Reading an antibody interface with a Shewanella DUF1904 protein

A proline, its side chain closed into a ring, sits near the start of a helix in our target, a DUF1904 domain-containing protein from Shewanella. Beside it lie a nonpolar patch and a charged loop. What should an antibody Fv offer such a surface? Every structure here, and every gain, loss or tie, is a computational estimate rather than a measurement.

The target sequence: MPHLTIRGVSPYIAENISDSLFEQLSNICGNTRNSYTLELLASKQFTGTTPFLKFVLVEIFWFPREKPIQDAVECAIRDALTTADDSIKDIAVMFHVLDRERYYRNGKHF

The starting Fv: VH: QVQLQQPGAELVKPGASVKLSCKASGYTFTDSKLHWVKQRPGHGLEWIGEIDPDSGSTNYNEKIQKKATLTADKSSSTAFMQLSSLTSEDSAVYYCARNDYDEGEKVWGAGTTVTVSS VL: DILLTQSPAILSVSPGERVSFSCRASQSILLILHWYQQRTNGSPRLLIKYATMSLSGIPSRFSGSGSGTDFTLSINSVESEDIANYYCQQNYNKHMTFGSGTKLEIK

The predicted pose of the binder on its target:
Amino acid sequence: MPHLTIRGVSPYIAENISDSLFEQLSNICGNTRNSYTLELLASKQFTGTTPFLKFVLVEIFWFPREKPIQDAVECAIRDALTTADDSIKDIAVMFHVLDRERYYRNGKHF
Amino acid sequence: QVQLQQPGAELVKPGASVKLSCKASGYTFTDSKLHWVKQRPGHGLEWIGEIDPDSGSTNYNEKIQKKATLTADKSSSTAFMQLSSLTSEDSAVYYCARNDYDEGEKVWGAGTTVTVSS
Amino acid sequence: DILLTQSPAILSVSPGERVSFSCRASQSILLILHWYQQRTNGSPRLLIKYATMSLSGIPSRFSGSGSGTDFTLSINSVESEDIANYYCQQNYNKHMTFGSGTKLEIK
């Protein structure tokens, strides 16, 4: 099940993108919307860029998928963020592959 | 292995309704969307709609007058499509398909041939 | 909605020839395009997933290429068993949609 974390956006932005993003990701991956969670993490960021560029970090925890799916998911996330806030200039998306035997949800694993 | 089981044929009269089944096995039924596809003889593939079996939420092809109603029964791992007010233009093969990539590949049922006879 | 336009509607070739099928999307779908074969009276059979990825059990003469809006399915040496209809399908920005298909005939 994809679990997303996001740092570097306001709660307004996170709330604003979540519904449409879950729909698009479910279309790409073929799973259901209830598979998806998004957690907004508070962070204080320091960057080496001049001029200052707003940086966003997204992490995805999921079961293994092929590279074209991974690329499309990154693109969908980046597009949703830049559409919601065009001041976002620097977006990193990281994929963490889960082992089904080590993942439990409500006492069951996949 | 992922499988979608569909009955082979249904014979129905004009104006009647039919309920087509698609029984899923080999994966957690509520984890993947199910799609329905129509193919008339000599024609291409036409997407009818999809159902999220966890929420029951559906989306339908806007170009098709709503003849189909999609439902899912979690307890039997079965998706259904009810076709209503049947005419000869509804005679077709109807496929269900799963389109999830985590461990199941794209899988299609064998299709149900619906014949609307006068 | 994302429109998939397949061309040509019919391809007629001699056995052993290389053939290419075209599919164009009305907007970018990255690599989220799939190719199906359907023989007369048969069910659709997945040939290529994600524009370029081969599948177990599919002859190596089938290959896919392209990204974004322009996609190609190729058979490098057509065999008589390849007589069929070929469809592209996407599931990126909208729900599943299909191209209208290309029929392959052997001269």

Numbering runs sequentially along each chain. Binder residues are marked VH or VL, and unmarked residues belong to the target. Each variant is made from the working design, the best so far, and judged against it.

Suppose we drop a variant with VH Glu105 to Asp, VL Lys49 to Asp, VL Tyr50 to Lys and VL Tyr92 to Leu. Would we miss a better binder? VH Glu105 has no lasting contact, VL Lys49 pairs with Glu66, and the tyrosines cover Pro68, Ile69, Ile28 and Ala72. No, predicted binding falls sharply. No reliable pose emerges, but an acid facing Glu66 and the loss of both rings are plausible causes.

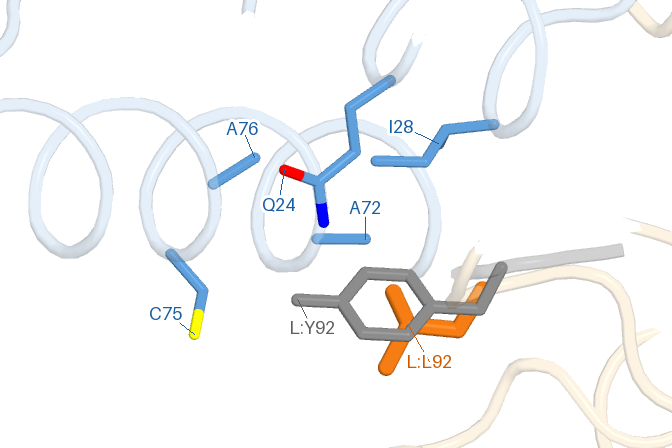
VL Tyr92 to Leu, with the old side chain gray, the new one orange, and target residues including Ile28 and Ala72 blue. These views use one predicted model apiece and draw its polar contacts as dashes; the description keeps to bonds found in a majority of the models.

Do we lose affinity with VH Asp54 to Asn, VH Asn99 to Ile, VH Tyr101 to Arg and VH Glu105 to Phe? The first hydrogen-bonds to Asn34, the second grazes Cys29 and Gly30, and the third rests on Ile69. Yes, predicted affinity plunges. Without a trustworthy pose, we cannot assign the blame.

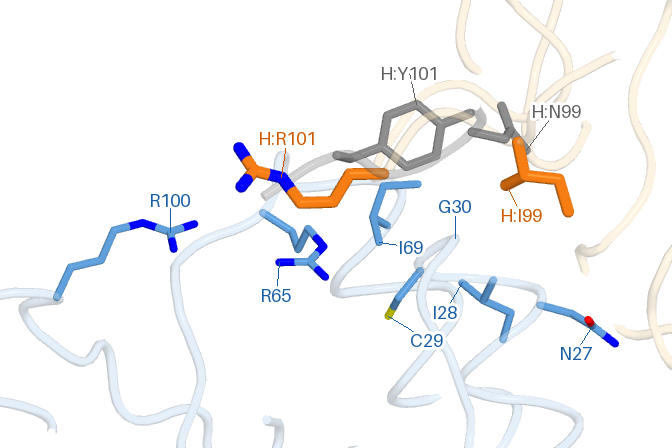
VH Tyr101 to Arg and VH Asn99 to Ile, with target Cys29, Gly30 and Ile69.

Would VL Ile32 to Met and VL Asn93 to Tyr hurt binding? The isoleucine lies against Ala72, while the asparagine brushes Gln24 and Asn27. No, they are predicted to help, and this becomes the working design. VL Met32 reaches Ile28 as well as Ala72, VL Tyr93 remains peripheral, and the VL Tyr92 backbone gains a hydrogen bond to Gln24. Fuller nonpolar coverage may explain it, though neither change is tested alone.

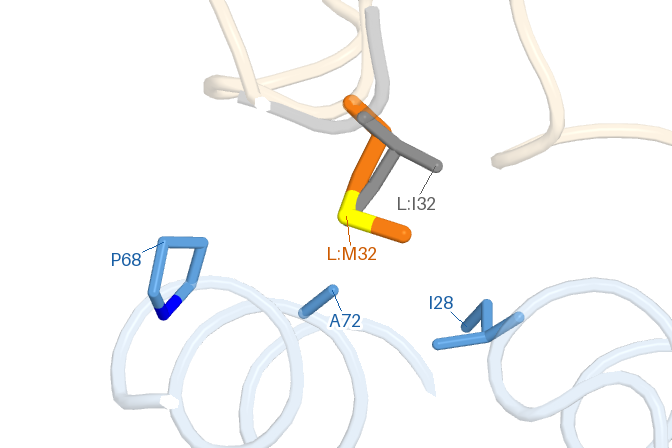
VL Ile32 to Met, with target Ile28, Pro68 and Ala72.

Briefly, what do VH Glu50 to Arg, VH Ser55 to Ala and VL Tyr92 to Lys do? The glutamate sits near like-charged Glu23, the serine skims Asn34, and the tyrosine covers Ile28 and Ala72. They badly impair predicted binding. VH Arg50 forms a salt bridge with Glu23 and VH Ala55 meets Arg33, but VL Lys92 holds nothing and VL Asn91 loses its hydrogen bonds. Those losses apparently outweigh the better charge match.

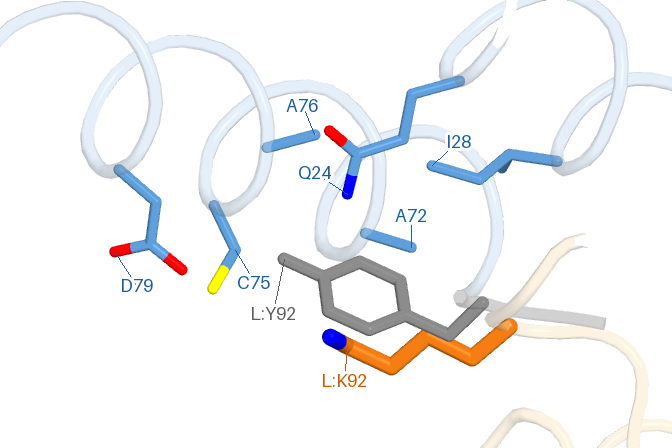
VL Tyr92 to Lys, with target Gln24, Ile28 and Ala72.

Would skipping VH Asp31 to Glu, VH Ser57 to Thr, VH Glu103 to Tyr and VL Ser54 to Leu cost us a better binder? Only the aspartate reaches the target, lightly, at Asn31 and Thr32. No, predicted binding is about the same, so the working design stays. VH Tyr103 now hydrogen-bonds to Arg100 and VH Glu31 grazes Phe110, so added contacts need not bring a net gain.

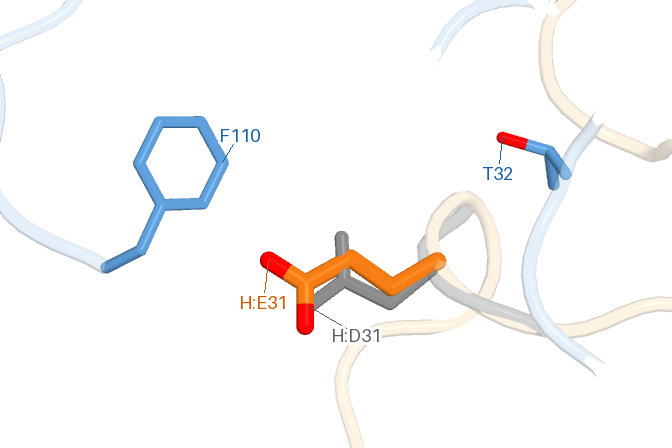
VH Asp31 to Glu, with target Thr32 and Phe110.

If we change VH Asp52 to Lys and VL Asn91 to Leu, do we lose affinity? The aspartate leans on Thr32, and the asparagine hydrogen-bonds to the backbone of Asn27 and Ile28. Yes, computed affinity falls. VH Lys52 pairs with Glu23, but leucine's side chain cannot make the bonds VL Asn91 supplied, which probably costs more than the salt bridge returns.

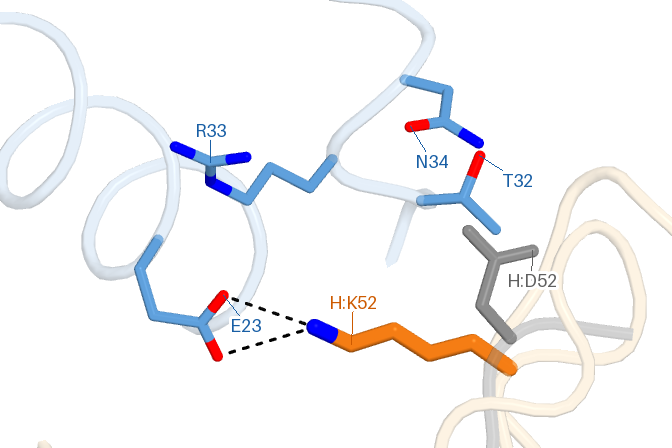
VH Asp52 to Lys, with target Glu23 and Thr32.

Would VH Ser55 to Asp, VH Asn99 to Phe and VL Met53 to Gln loosen the binder's hold? The serine just reaches Asn34, the asparagine skims Cys29 and Gly30, and the methionine rests on Pro68. No, binding is expected to improve, and all three are carried forward. VL Gln53 hydrogen-bonds to Glu66, while both VH positions remain marginal and backbone bonds to Cys29 and Gly30 disappear. A polar partner for Glu66 may contribute, but the credit belongs to the set.

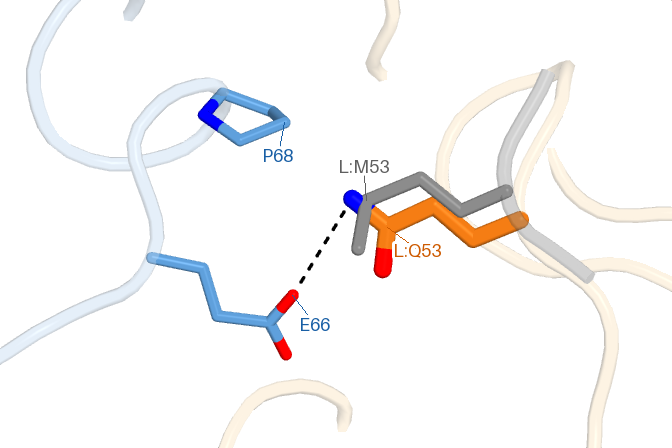
VL Met53 to Gln, with target Glu66 and Pro68.

In short, how do VH Asp100 to Asn, VH Tyr101 to Phe, VH Asp102 to Glu and VH Lys106 to Ser affect binding? VH Asp102 currently pairs with Arg65 and touches Ile69, the tyrosine brushes Glu66, and the others lack steady partners. They improve predicted binding and join the working design. VH Glu102 keeps the salt bridge, lies along Arg65, Glu66 and Ile69, and hydrogen-bonds to the Glu66 backbone. Its extra methylene plausibly improves the fit despite the nearby acid, although the accompanying changes may matter too.

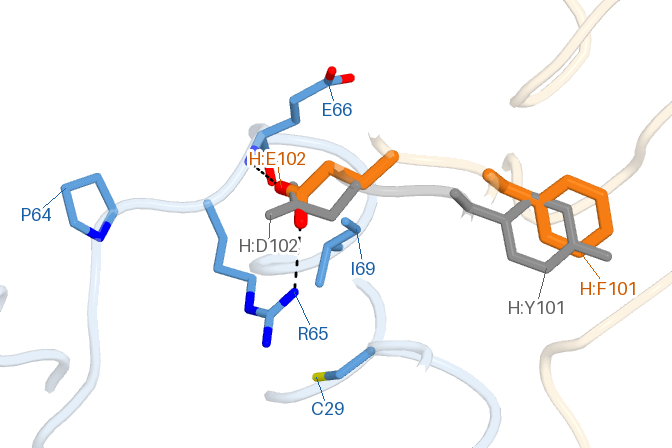
VH Asp102 to Glu and VH Tyr101 to Phe, with target Arg65, Glu66 and Ile69.

Would we overlook a better binder by omitting VH Asp52 to Gln, VH Asp55 to Tyr, VH Glu102 to Ile and VL Met32 to Leu? The aspartates sit by Thr32 and Asn34, the glutamate holds Arg65, and the methionine spans Ile28 and Ala72. No, modelled binding declines. VH Gln52 and VH Tyr55 add contacts and VL Leu32 preserves the packing, but VH Ile102 forfeits the salt bridge and backbone bond, the likeliest cost.

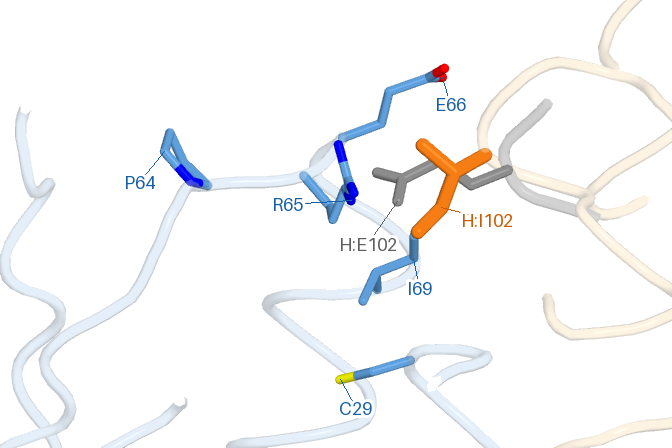
VH Glu102 to Ile, with target Arg65, Glu66 and Ile69.

Does affinity suffer with VL Tyr50 to Arg and VL Gln53 to Gly? The ring covers Pro68 and Ile69, and the glutamine bonds to Glu66. Yes, predicted affinity drops. VL Arg50 pairs with Glu66 but leaves Pro68, and both VL Gly53 and VH Glu102 lose touch with Glu66. The new charge pair seems a poor trade for that network.

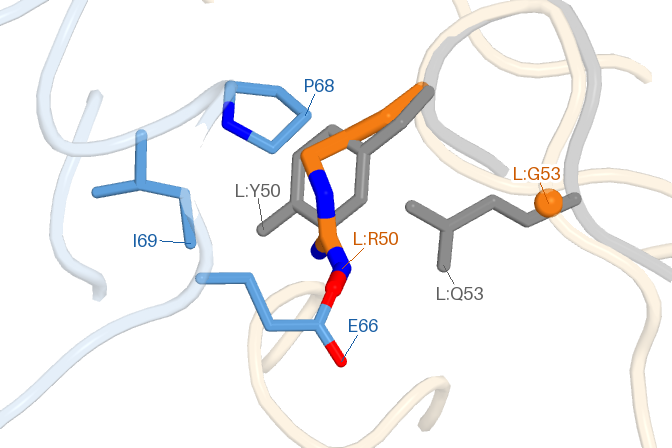
VL Tyr50 to Arg and VL Gln53 to Gly, with target Glu66, Pro68 and Ile69.

Would VL Tyr93 to Leu and VL Lys94 to Ile hurt? The tyrosine's backbone bonds to Asn27, and the lysine lies against Glu23. Yes, they are predicted to weaken binding. Yet the backbone bond survives, and VL Ile94 spreads across Ser20, Glu23 and Gln24. The contacts do not explain this result.

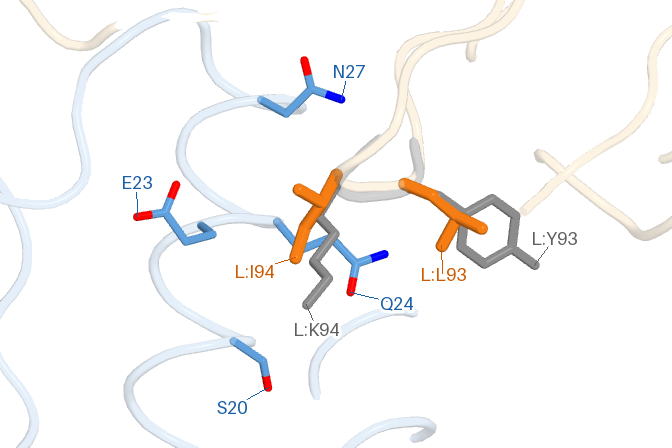
VL Lys94 to Ile and VL Tyr93 to Leu, with target Glu23, Gln24 and Asn27.

Quickly, what comes of VH Thr30 to Ile, VL Leu30 to Phe and VL Tyr92 to Arg? The threonine grazes Thr32, the leucine meets Ala72 and Cys75, and the tyrosine now covers Ile28, Ala72, Cys75 and Ala76. Predicted binding is far weaker, with no dependable pose. Added bulk and charge may both fit this nonpolar patch poorly.

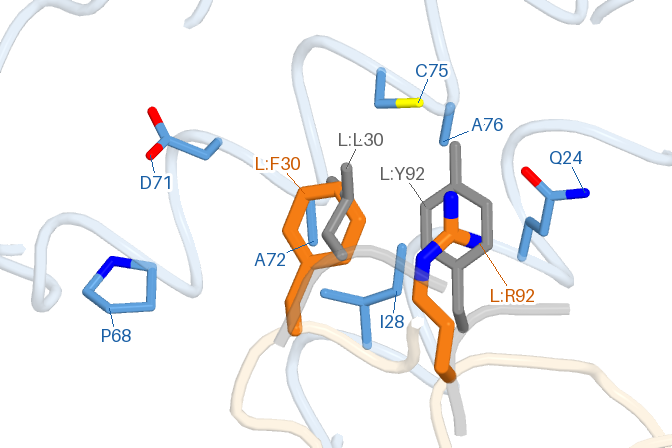
VL Tyr92 to Arg and VL Leu30 to Phe, with target Ile28, Ala72 and Cys75.

Would we miss anything by passing over VH Asp52 to Ser, VL Leu30 to Glu, VL Tyr50 to Gly and VL Asn91 to Pro? Their partners include Thr32, Ala72, Pro68 and Asn27, respectively. No, computed binding deteriorates severely, and the pose is uncertain. Plausibly, glutamate puts charge on a nonpolar surface, glycine removes packing, and proline removes hydrogen-bond donors.

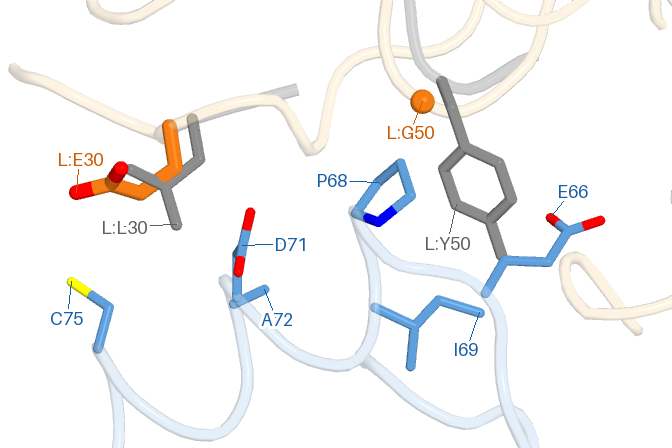
VL Leu30 to Glu and VL Tyr50 to Gly, with target Pro68, Ile69, Ala72 and Cys75.

Do we give up affinity with VH Asp55 to Asn, VL Leu31 to Val and VL Tyr50 to Phe? The aspartate skims Asn34, the leucine touches Pro68, and the tyrosine covers Pro68 and Ile69. No, predicted affinity is kept, though the working design stays. The packing persists, VH Asn55 bonds to Asn34, and VL Gln53 releases Glu66. This suggests the ring at VL 50 matters more than its hydroxyl.

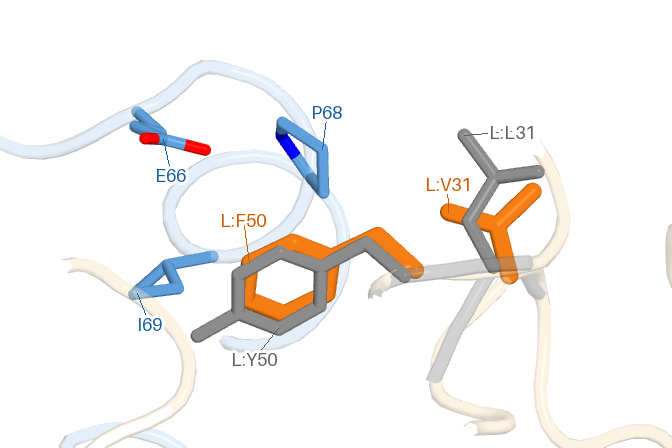
VL Tyr50 to Phe and VL Leu31 to Val, with target Pro68 and Ile69.

Would VL Met32 to Leu, VL Tyr92 to Leu and VL Lys94 to Leu harm binding? The first two share Ile28 and Ala72, and the lysine meets Glu23. No, little effect is predicted, and they are not carried forward. VL Leu32 and VL Leu92 still cover Ile28 and Ala72, while VL Leu94 touches Glu23 and Gln24. Nonpolar bulk seems sufficient at VL 92, which shifts suspicion in the first variant toward its other changes.

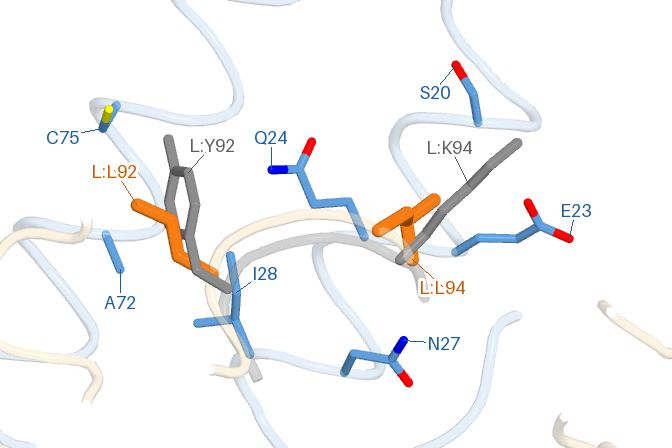
VL Tyr92 to Leu and VL Lys94 to Leu, with target Glu23, Ile28 and Ala72.

Briefly, what about VH Asp55 to Val, VH Glu102 to Leu, VL Asn91 to Arg and VL Lys94 to Asn? In order, the originals brush Asn34, pair with Arg65, bond to Asn27 and touch Glu23. Modelled binding is greatly impaired. VH Leu102 only rests against Arg65, and VL Arg91 keeps just part of the bonding to Asn27. Those losses probably outweigh the new hydrogen bonds from VL Asn94.

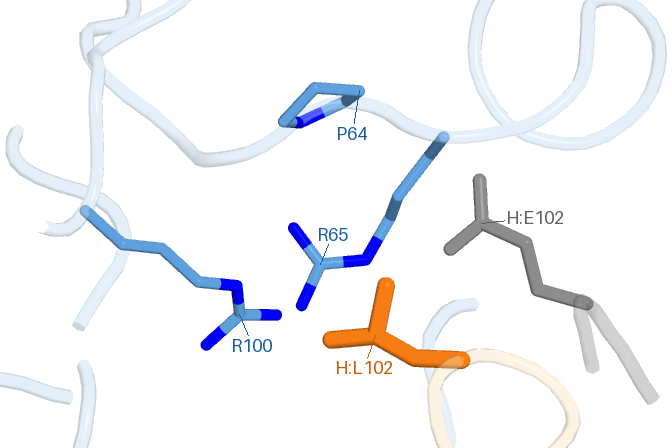
VH Glu102 to Leu, with target Pro64, Arg65 and Arg100 and the old binder laid onto the new pose.

Would leaving out VH Asp55 to Ser, VL Tyr50 to Leu, VL Tyr92 to Gly and VL Lys94 to Tyr mean missing a better binder? The aspartate borders Asn34, the tyrosines cover the patch around Pro68 and Ala72, and the lysine touches Glu23. No, predicted binding declines. VL Leu50 keeps its partners, but VL Gly92 and VL Tyr94 hardly reach the target, and VH Glu102 loses its salt bridge. Uncovering the patch likely contributes.

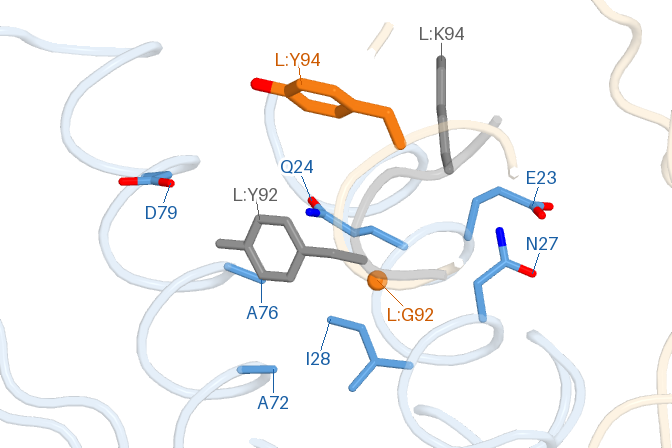
VL Tyr92 to Gly and VL Lys94 to Tyr, with target Gln24, Ile28 and Ala72.

Do we lose affinity with VH Asp52 to Asn, VH Asp54 to Asn, VL Met32 to Trp and VL Lys94 to Arg? The aspartates engage Thr32 and Asn34, the methionine Ile28 and Ala72, and the lysine Glu23. Yes, computed affinity falls steeply, and no convincing pose remains. Tryptophan may be too large where methionine and leucine fit, though any of these changes could contribute.

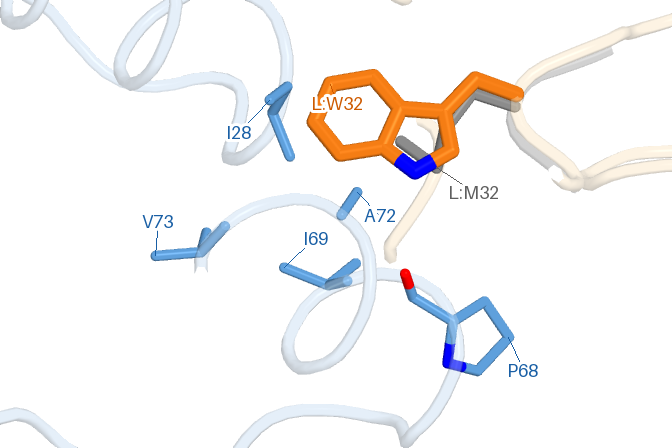
VL Met32 to Trp, laid onto the earlier design's pose, with target Ile28, Pro68 and Ala72.

The best design overall comes from the eighth variant, and it is predicted to bind far better than the start, in a confidently modelled pose. Its VH carries the new residues Asp55, Phe99, Asn100, Phe101, Glu102 and Ser106, and its VL carries Met32, Gln53 and Tyr93.

Its sequence: VH: QVQLQQPGAELVKPGASVKLSCKASGYTFTDSKLHWVKQRPGHGLEWIGEIDPDDGSTNYNEKIQKKATLTADKSSSTAFMQLSSLTSEDSAVYYCARFNFEEGESVWGAGTTVTVSS VL: DILLTQSPAILSVSPGERVSFSCRASQSILLMLHWYQQRTNGSPRLLIKYATQSLSGIPSRFSGSGSGTDFTLSINSVESEDIANYYCQQNYYKHMTFGSGTKLEIK

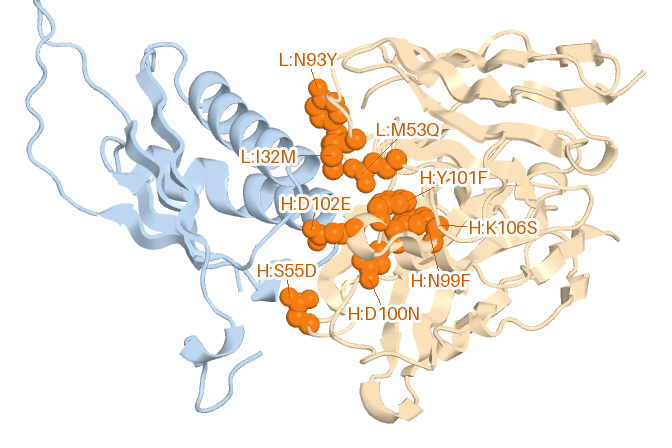
The whole final complex, with the target pale blue, the binder pale orange, and side chains that differ from the start as orange spheres.

So what does this target want? The predictions favor nonpolar cover over Ile28, Pro68, Ile69, Ala72 and Cys75. That means leucine at VL 30, leucine or valine at VL 31, methionine or leucine at VL 32, an aromatic ring at VL 50, and tyrosine or leucine at VL 92.

Around that patch, they favor well-placed polar partners: VH Glu102 for Arg65, VL Lys49 and VL Gln53 for Glu66, and VL Asn91 for Asn27. VH Lys33, VH Asp52 and VH Asp54 complete the modelled interface at Ser26, Thr32 and Asn34.

Because the changes come in groups, each preference is an inference. Still, the predictions argue against charge or glycine on the nonpolar patch, tryptophan at VL 32, a nonpolar residue at VH 102, and any new salt bridge bought by giving up existing packing and hydrogen bonds.